Biochemist: The target is an ASCH domain-containing protein from Actinomycetes, possibly just one domain of it: MWEGYEPLVRGGVKLQTIRVDDPFVPGPVVIFFEMSSGEVVEIPAVVTAVVSMRRDELTEEIARKDGFASLAEVQAALSRHYPGLSEQARVEVVSYRLAS

The starting binder is an antibody Fv: VH: EVQLLESGGGLVQPGGSLRLSCAASGFTFRRSGLSWVRQAPGKGLEWVSSIFLSGTTIYYADSVKGRFTISRDNSKNTLYLQMNSLRAEDTAVYYCARLERDYGMIGGPLDVWGQGTTVTVSS VL: QAVLTQPASLSASPGASASLTCTLRSGIKAGDIVIYWYQQKPGSPPQYLLRYYDDSFKQQGSGVPSRFSGSKDASANAGILLISGLQSEDEADYYCMIILNYGRVFGGGTKLTVL

Folding the sequences together gives this model.
């Protein structure tokens, strides 16, 4: 996961991640961040839901749970991470909670 | 070619110690989670321990907590299992296995297995 | 009570189907957890076969034939490995696994004999 998201995930602001092509299943996972320093930060979590939808079906609520201020910012981030991704492309909204 | 190769098994007396190694090749070791799984003669599989990328997130089976220590050296692409206070019930083939990884998260099955190394604890 | 219970053995004929069950103990609902399956042939390490949560969230291991499939029986609180079109090379030990609190728990295994 990109290192800029680490504070949002650790702080409980980013409770979802949006993926293309490799859907998770519910259960225990370790979220990891490869920091520019070369260190790896690891956060234990539990995937609670996986919802497949089209990119154009994403909502403002999903954007907030993904740690963005708006849907427009989510759509811009998807274009940066997945250049050329169609608005009709299927994406996976992966919800999680941090393990206590 | 993805490979995991265990070594360091042998005959040891109860109360003794042994260190197992698992040499990895054909994949980016530092970006993979790893586990030890054992199988007593004629018995089923038993998970022993898992270690994640940094070496700081570690889980043990209750049967080995306090006696076994999992570790990794990312510069040598090697996983270790230090086994102390060995008992007869620790007699098994010990497998090294890779945790499946997905983008940004590690969990799920053990998708690549080594051939195993045999530990016999006997007086 | 064991966390996962599998029958010790099962026999079936070539070309037929075998249903291998993996029963979860009381307190763990089969519908709420991913069930993983492994094959082990004599003298070899285990091999990952597949995982099954439901028909929308399942995955076949690399190179595993489609005649291997997963399902669940909610009334029996069990996962099921279905092997259709049985071949002699399917004779092996089969293990189910779940992930519980970051630990992995295996069933006792089922020896499948193809006669």
């Amino acid at each position: 996961m990109w290192e800029g998201y680490e504070p949002l995930v650790r702080g409980g602001v980013k409770l979802q991640t949006i993926r293309v092509d490799d859907p998770f299943v519910p259960g225990p996972v370790v979220i990891f961040f490869e920091m520019s320093s070369g260190e790896v930060v690891e956060i234990p979590a539990v995937v609670t839901a996986v919802v497949s939808m089209r990119r154009d079906e994403l909502t403002e609520e999903i954007a907030r749970k993904d740690g963005f201020a708006s849907l427009a910012e989510v759509q811009a981030a998807l274009s940066r991470h997945y250049p050329g991704l169609s608005e009709q492309a299927r994406v996976e909204v992966v919800s999680y909670r941090l393990a206590s | 070619e993805v490979q995991l190769l265990e070594s360091g098994g042998g005959l040891v007396q109860p109360g003794g110690s042994l260190r197992l190694s698992c040499a990895a090749s054909g994949f980016t070791f530092r970006r993979s989670g790893l586990s030890w799984v054992r199988q007593a003669p004629g018995k089923g599989l038993e998970w022993v321990s898992s270690i994640f990328l940094s070496g700081t997130t570690i889980y043990y089976a209750d049967s080995v907590k306090g006696r076994f220590t999992i570790s990794r050296d990312n510069s040598k692409n090697t996983l270790y299992l230090q086994m102390n206070s060995l008992r007869a019930e620790d007699t098994a083939v010990y497998y090294c296995a890779r945790l499946e990884r997905d983008y940004g998260m590690i969990g799920g099955p053990l998708d690549v297995w080594g051939q195993g190394t045999t530990v016999t604890v006997s007086s | 009570q064991a966390v996962l219970t599998q029958p010790a053995s099962l026999s079936a004929s070539p070309g037929a189907s075998a249903s291998l069950t993996c029963t979860l103990r009381s307190g763990i609902k089969a519908g709420d957890i991913v069930i993983y399956w492994y094959q082990q042939k004599p003298g070899s390490p285990p091999q990952y076969l597949l995982r099954y949560y439901d028909d929308s969230f399942k995955q076949q291991g690399s190179g595993v034939p489609s005649r291997f499939s997963g399902s669940k029986d909610a009334s029996a609180n069990a996962g099921i490995l279905l092997i259709s079109g049985l071949q002699s090379e399917d004779e092996a030990d089969y293990y189910c696994m779940i992930i519980l609190n970051y630990g992995r728990v295996f069933g006792g295994g089922t020896k499948l004999t193809v006669l």

How does it sit?

Structural biologist: Every structure and binding effect here is computed, not measured. Numbering is sequential along each chain; binder residues carry VH or VL, and the rest are the target's.

In the heavy chain's third loop, VH Gly104 and VH Ile106 pair backbone to backbone with target Phe32 and Val30, while VH Met105 nestles among Phe24, Val29, Ile31 and Tyr96. VH Arg30 and VH Arg31 form salt bridges with Glu34, and the second heavy loop hydrogen-bonds to Glu42. VL covers Val25, Pro26 and Pro28. This design is our first template.

Biochemist: Does VH L53F + VH T56V raise binding?

Structural biologist: It doesn't; predicted binding drops. VH Leu53 rests against Phe32 and Val40, while VH Thr56 only grazes Glu42. The variant cannot be placed reliably, so crowding by the new ring is only a guess.

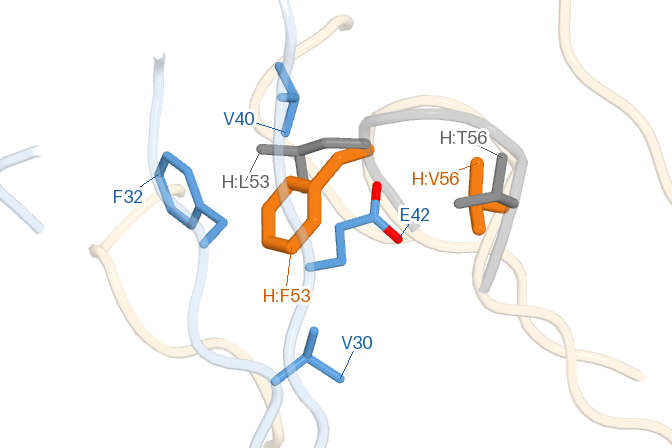
VH L53F + VH T56V near Phe32, Val40 and Glu42, with old side chains gray, new ones orange and target residues blue. These views use one predicted model apiece and draw its polar contacts as dashes; the text counts only contacts that most of the models share.

Biochemist: Is binding gained or reduced with VH T56R + VL V34Y?

Structural biologist: Reduced, in the prediction. VH Thr56 has little contact to lose, whereas VL Val34 touches Val25. Both replacements are bulkier, but without a dependable structure I can't blame either.

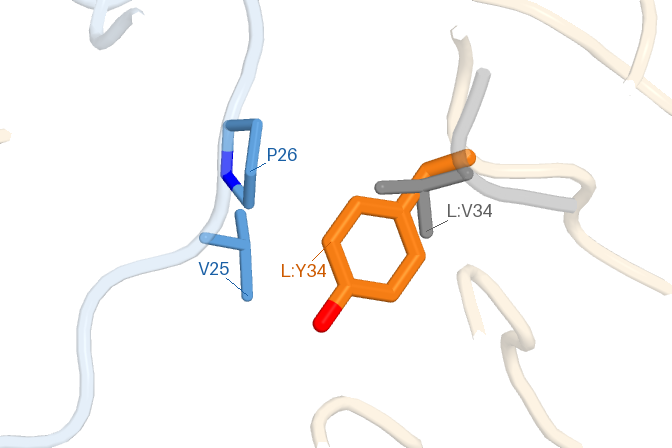
VL V34Y beside target Val25 and Pro26.

Biochemist: Suppose VH F52Y + VH M105D were introduced. What would happen?

Structural biologist: Binding is expected to weaken greatly. VH Phe52 lies on Val30, and VH Met105 occupies a hydrophobic pocket. The new contacts are uncertain, though burying a charged aspartate there would plausibly be costly.

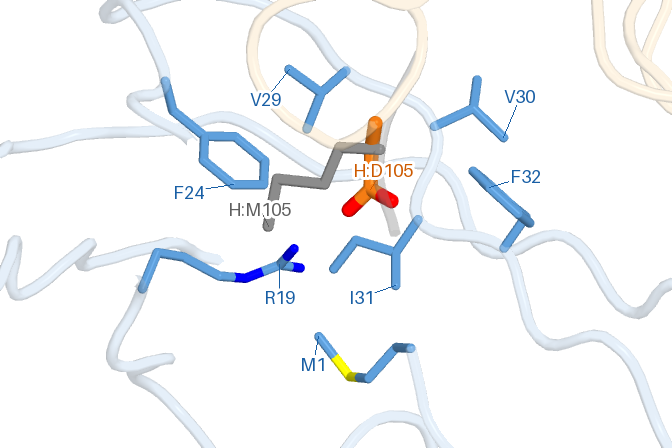
VH M105D among target Phe24, Val29 and Ile31.

Biochemist: If VL Y36E goes in, what happens to binding?

Structural biologist: Computed binding decreases. VL Tyr36 has no consistent target contact and the variant has no clear placement, so contacts don't explain this.

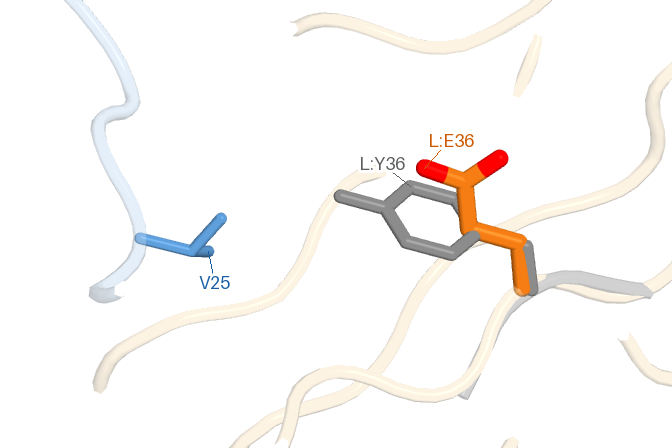
VL Y36E with target Val25.

Biochemist: Evaluate VH M105I: better binder, worse or equivalent?

Structural biologist: Worse, as modelled. Isoleucine is still hydrophobic, but it branches near the backbone and may not reach into the pocket as methionine does. No trustworthy structure confirms that.

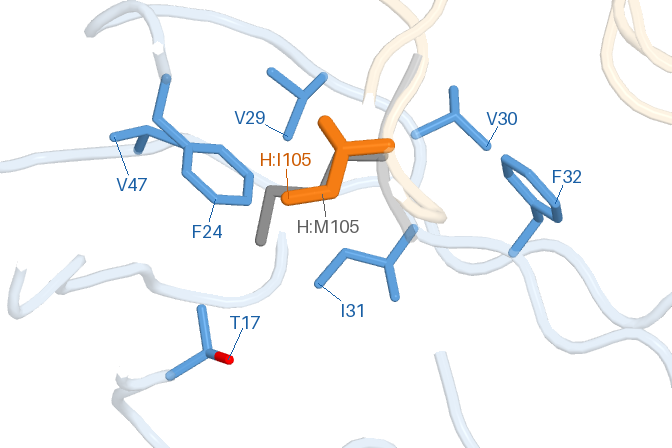
VH M105I with target Phe24, Val29 and Ile31.

Biochemist: Explain what VH M105L does to binding.

Structural biologist: It impairs predicted binding, again leaving the geometry unresolved. Moving the branch outward is no remedy, suggesting that the pocket cares about shape as well as hydrophobicity.

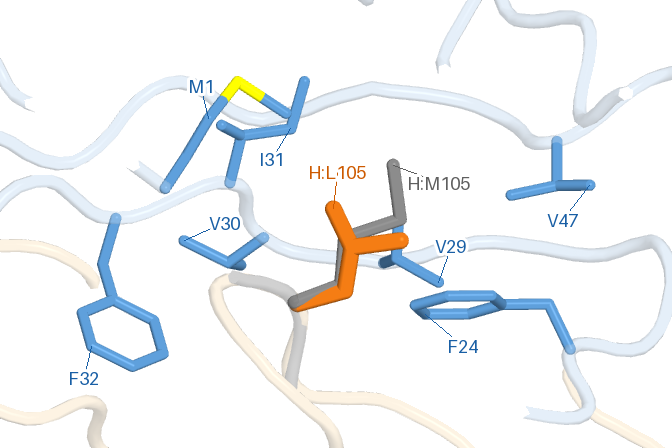
VH M105L near target Phe24, Val29 and Ile31.

Biochemist: Say whether VH S54R raises binding.

Structural biologist: No, modelled binding falls sharply. VH Ser54 hydrogen-bonds to Glu42 through both backbone and hydroxyl. Arginine offers a complementary charge, but may be too long for that close arrangement; where it would sit is unclear.

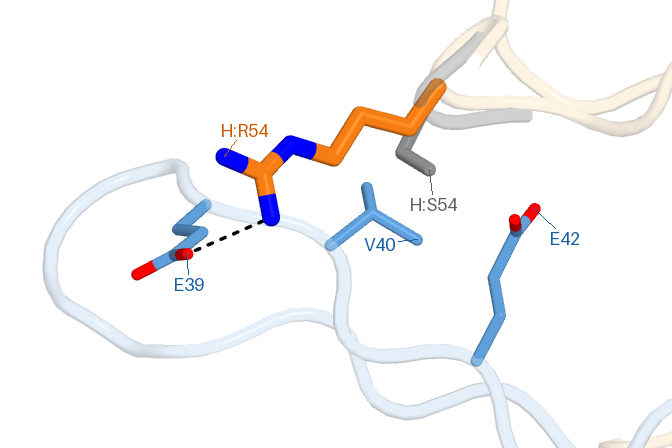
VH S54R near target Glu39, Val40 and Glu42.

Biochemist: Is binding gained or reduced with VH D102W + VH M105K?

Structural biologist: Reduced, by prediction. VH Asp102 sits uncomfortably near the like-charged Asp22. Any relief from replacing it may be outweighed by lysine's charge in the hydrophobic pocket, but the complex is too uncertain to tell.

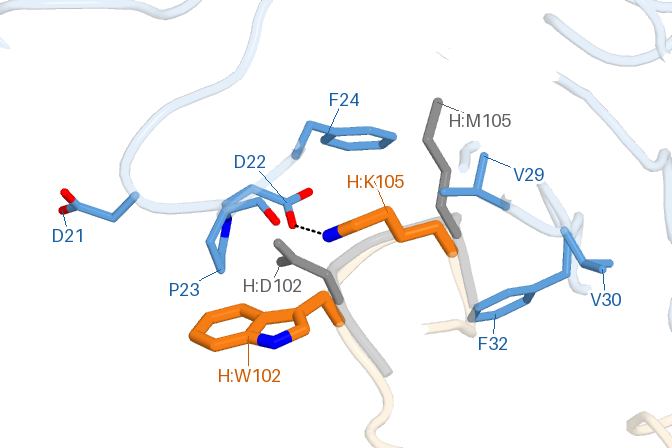
VH D102W + VH M105K with target Asp22, Phe24 and Val29.

Biochemist: Suppose we made VL F57L. How would binding respond?

Structural biologist: It is predicted to improve, making this the template. VL Phe57 touches Val25 and Val50; leucine keeps Val50 and trades Val25 for Pro26. VL Arg51 now reaches Val25 and the Pro23 backbone, and VL Val34 adds Pro26. The smaller side chain may let its neighbours settle closer.

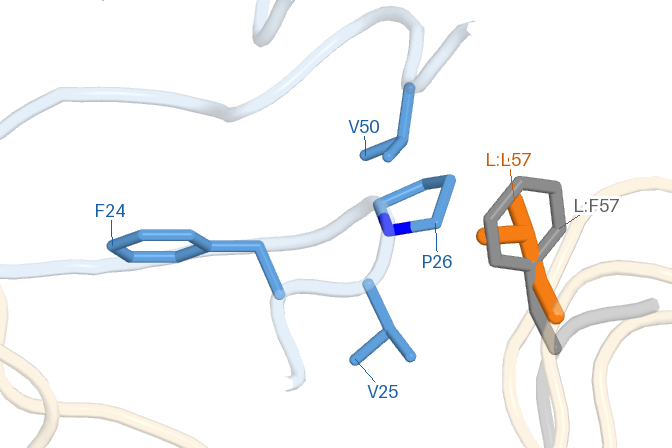
VL F57L beside target Val25, Pro26 and Val50.

Biochemist: What happens on adding VH F52Y + VL V34I?

Structural biologist: Predicted binding decreases. VH Tyr52 stays on Val30, but VL Ile34 holds only Val25, losing Pro26. VH Thr56 gains a hydrogen bond to Glu42, while VH Ser54 loses packing there and VL Gln59 leaves Pro23. Isoleucine may be too bulky, though this round doesn't isolate it.

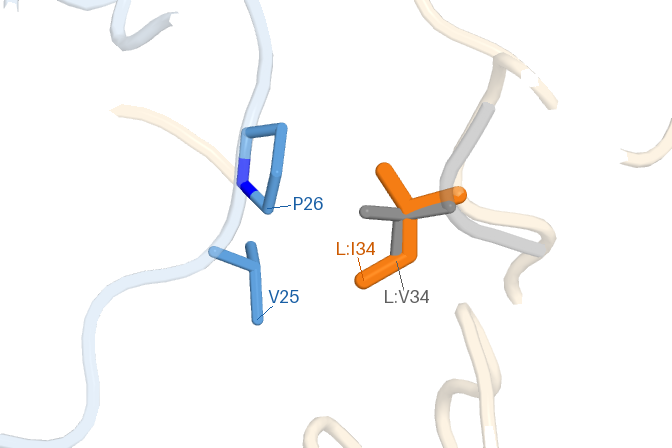
VL V34I with target Val25 and Pro26.

Biochemist: Evaluate VH R31D + VL Y53F: better, worse or equivalent?

Structural biologist: A far worse binder, as computed. The VH Arg31 salt bridge to Glu34 gives way to two neighbouring negative charges, the likeliest cause. VL Phe53 keeps tyrosine's contact with Pro26, although VL Leu57 slips off that proline and VH Ser54 loses packing against Glu42.

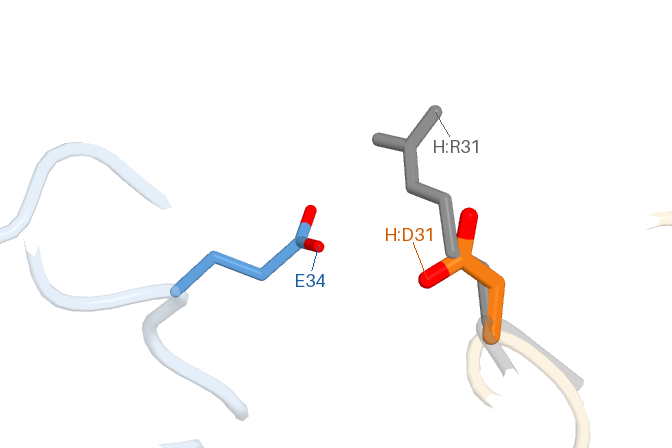
VH R31D beside target Glu34.

Biochemist: Explain what VH R30S + VH F52Y does.

Structural biologist: It leaves predicted binding about unchanged, so the template stays. VH Ser30 gives up the Glu34 salt bridge, VH Tyr52 keeps Val30, and VH Ser54 again loses its Glu42 packing. That bridge seems dispensable while VH Arg31 remains, unless the tyrosine compensates.

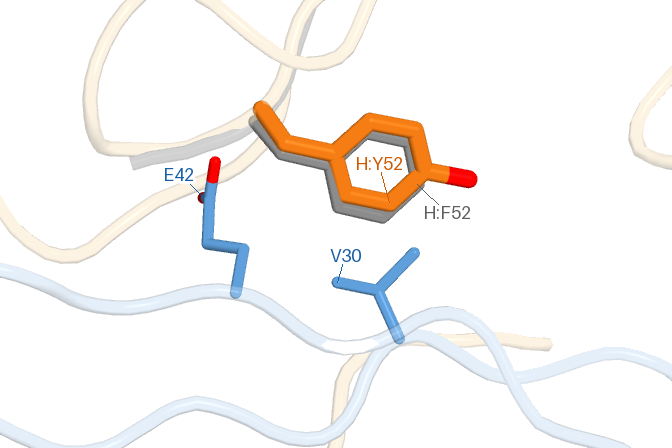
VH F52Y near target Val30 and Glu42.

Biochemist: Does VL Y102F raise binding?

Structural biologist: It doesn't; modelled binding is essentially flat, and the template keeps tyrosine. Removing the hydroxyl forfeits hydrogen bonds to the Val29 and Ala45 backbones. The Val30 contact goes too, and VL Arg51 and VL Gln59 release Pro23. The ring still lies against Pro28, Val29, Pro44 and Ala99, so packing may matter most here. Hydrogen bonds often only repay the cost of displacing water.

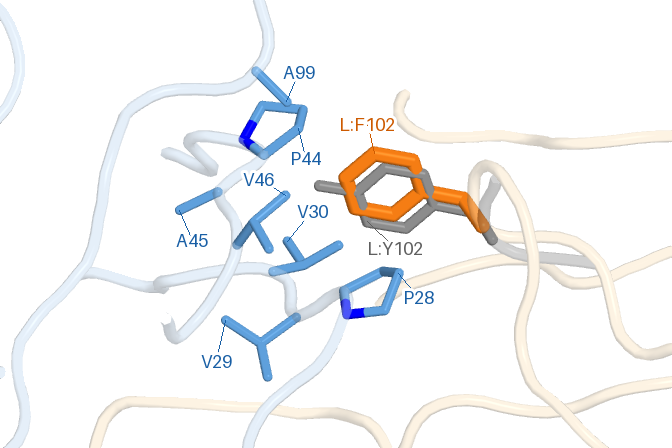
VL Y102F among target Pro28, Val29, Pro44 and Ala45.

Biochemist: Is binding gained or reduced with VH D102R + VH M105F?

Structural biologist: Gained, in the prediction, and both edits enter the template. VH Arg102 turns the repulsion with Asp22 into a salt bridge and hydrogen-bonds to the Pro23 backbone. VH Phe105 keeps methionine's partners except Val47 and adds Met1, Thr17 and Arg19, while VL Leu57 loses Pro26. Matched charge and a fuller pocket could each help; I can't divide the credit.

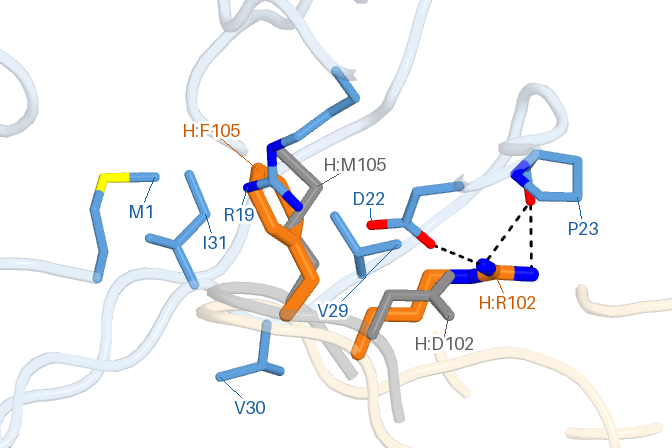
VH D102R + VH M105F with target Met1, Arg19, Asp22 and Pro23.

Biochemist: Suppose VH F52Y + VL V34T were introduced. What then?

Structural biologist: Binding is expected to improve, and this becomes the template. VL Thr34, about valine's size, stays on Val25 and replaces packing against Pro26 with a hydrogen bond to its backbone. VL Leu57 regains Pro26. VH Tyr52 simply retains Val30, so threonine is the likelier contributor, though it never appears alone.

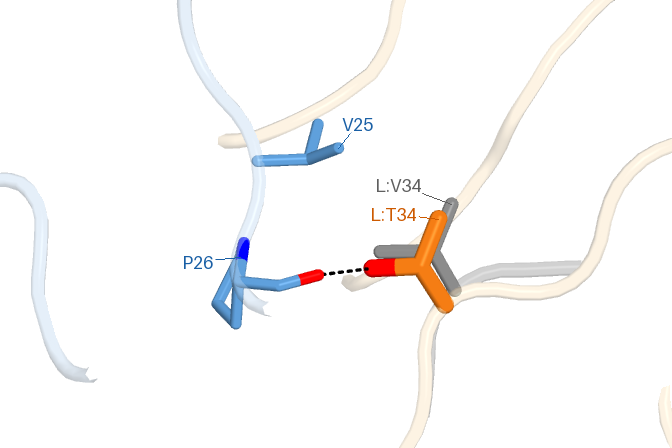
VL V34T near target Val25 and Pro26.

Biochemist: If VH R101N + VH F105M goes in, what happens?

Structural biologist: Computed binding decreases. VH Asn101 touches Phe32 as arginine does, but methionine loses Met1, Thr17 and Arg19, and VH Tyr103 loses a hydrogen bond to the Trp2 backbone. That supports a role for the ring without clearing asparagine.

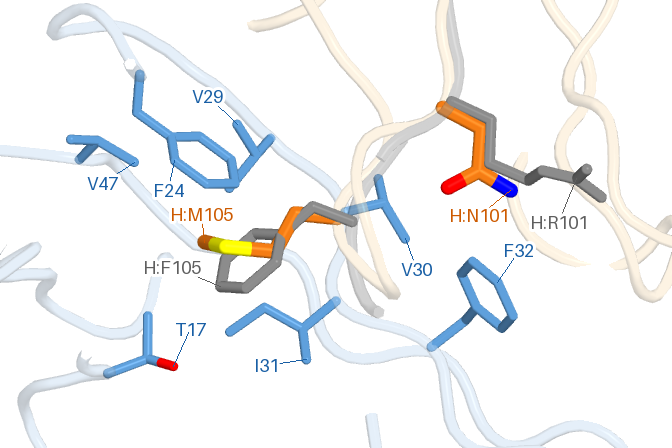
VH R101N + VH F105M with target Thr17, Phe24, Ile31 and Phe32.

Biochemist: Evaluate VH R101S + VL T34N: better, worse or equivalent?

Structural biologist: Much worse, as predicted. VH Ser101 loses arginine's contact with Phe32, and VL Asn34 touches Val25 without bonding to Pro26. Either loss could matter; polarity alone apparently doesn't reproduce threonine's geometry.

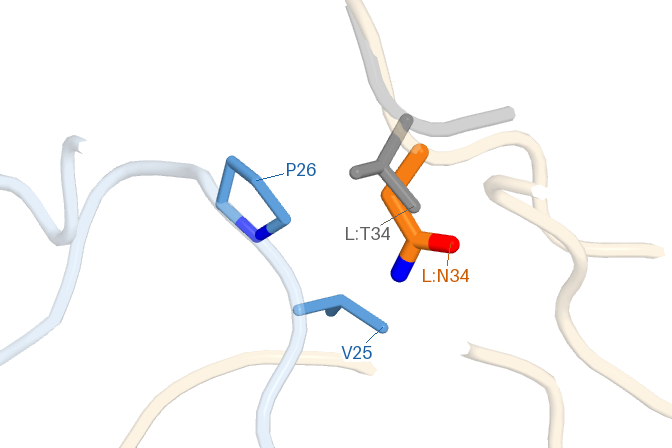
VL T34N beside target Val25 and Pro26.

Biochemist: Which design is best overall?

Structural biologist: The one carrying VH F52Y + VH D102R + VH M105F + VL V34T + VL F57L. It is predicted to bind far better than the start, with a confidently modelled interface: VH: EVQLLESGGGLVQPGGSLRLSCAASGFTFRRSGLSWVRQAPGKGLEWVSSIYLSGTTIYYADSVKGRFTISRDNSKNTLYLQMNSLRAEDTAVYYCARLERRYGFIGGPLDVWGQGTTVTVSS VL: QAVLTQPASLSASPGASASLTCTLRSGIKAGDITIYWYQQKPGSPPQYLLRYYDDSLKQQGSGVPSRFSGSKDASANAGILLISGLQSEDEADYYCMIILNYGRVFGGGTKLTVL

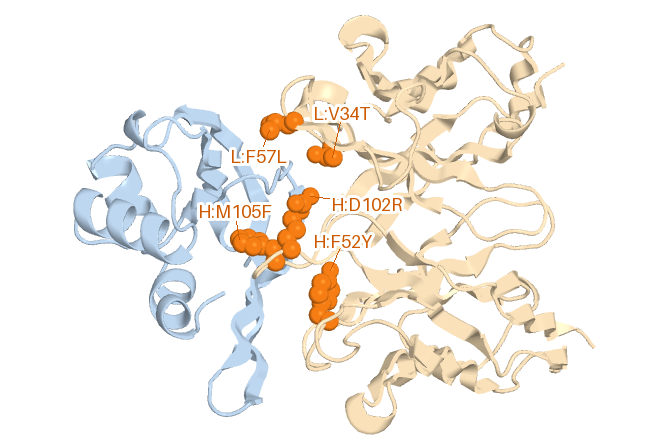
The whole final complex, target pale blue and binder pale orange, with side chains that differ from the start as orange spheres.

Biochemist: What does this target want from a binder?

Structural biologist: The predictions favor a loop paired with the backbone of Val30 and Phe32, with phenylalanine at VH 105 filling the adjacent pocket. Around it they favor arginines at VH 31 and VH 102 facing Glu34 and Asp22, VH Arg101 and VH Leu53 against Phe32, and a small hydrogen-bonding serine at VH 54 for Glu42. On the Val25 and Pro26 surface they prefer compact VL Thr34 and VL Leu57, with an aromatic ring at VL 102 beside Pro28.

They disfavor charged or branched aliphatic side chains at VH 105, an acid facing Glu34, arginine at VH 54, glutamate at VL 36 and larger residues at VL 34. Preferences drawn from paired edits remain the more tentative.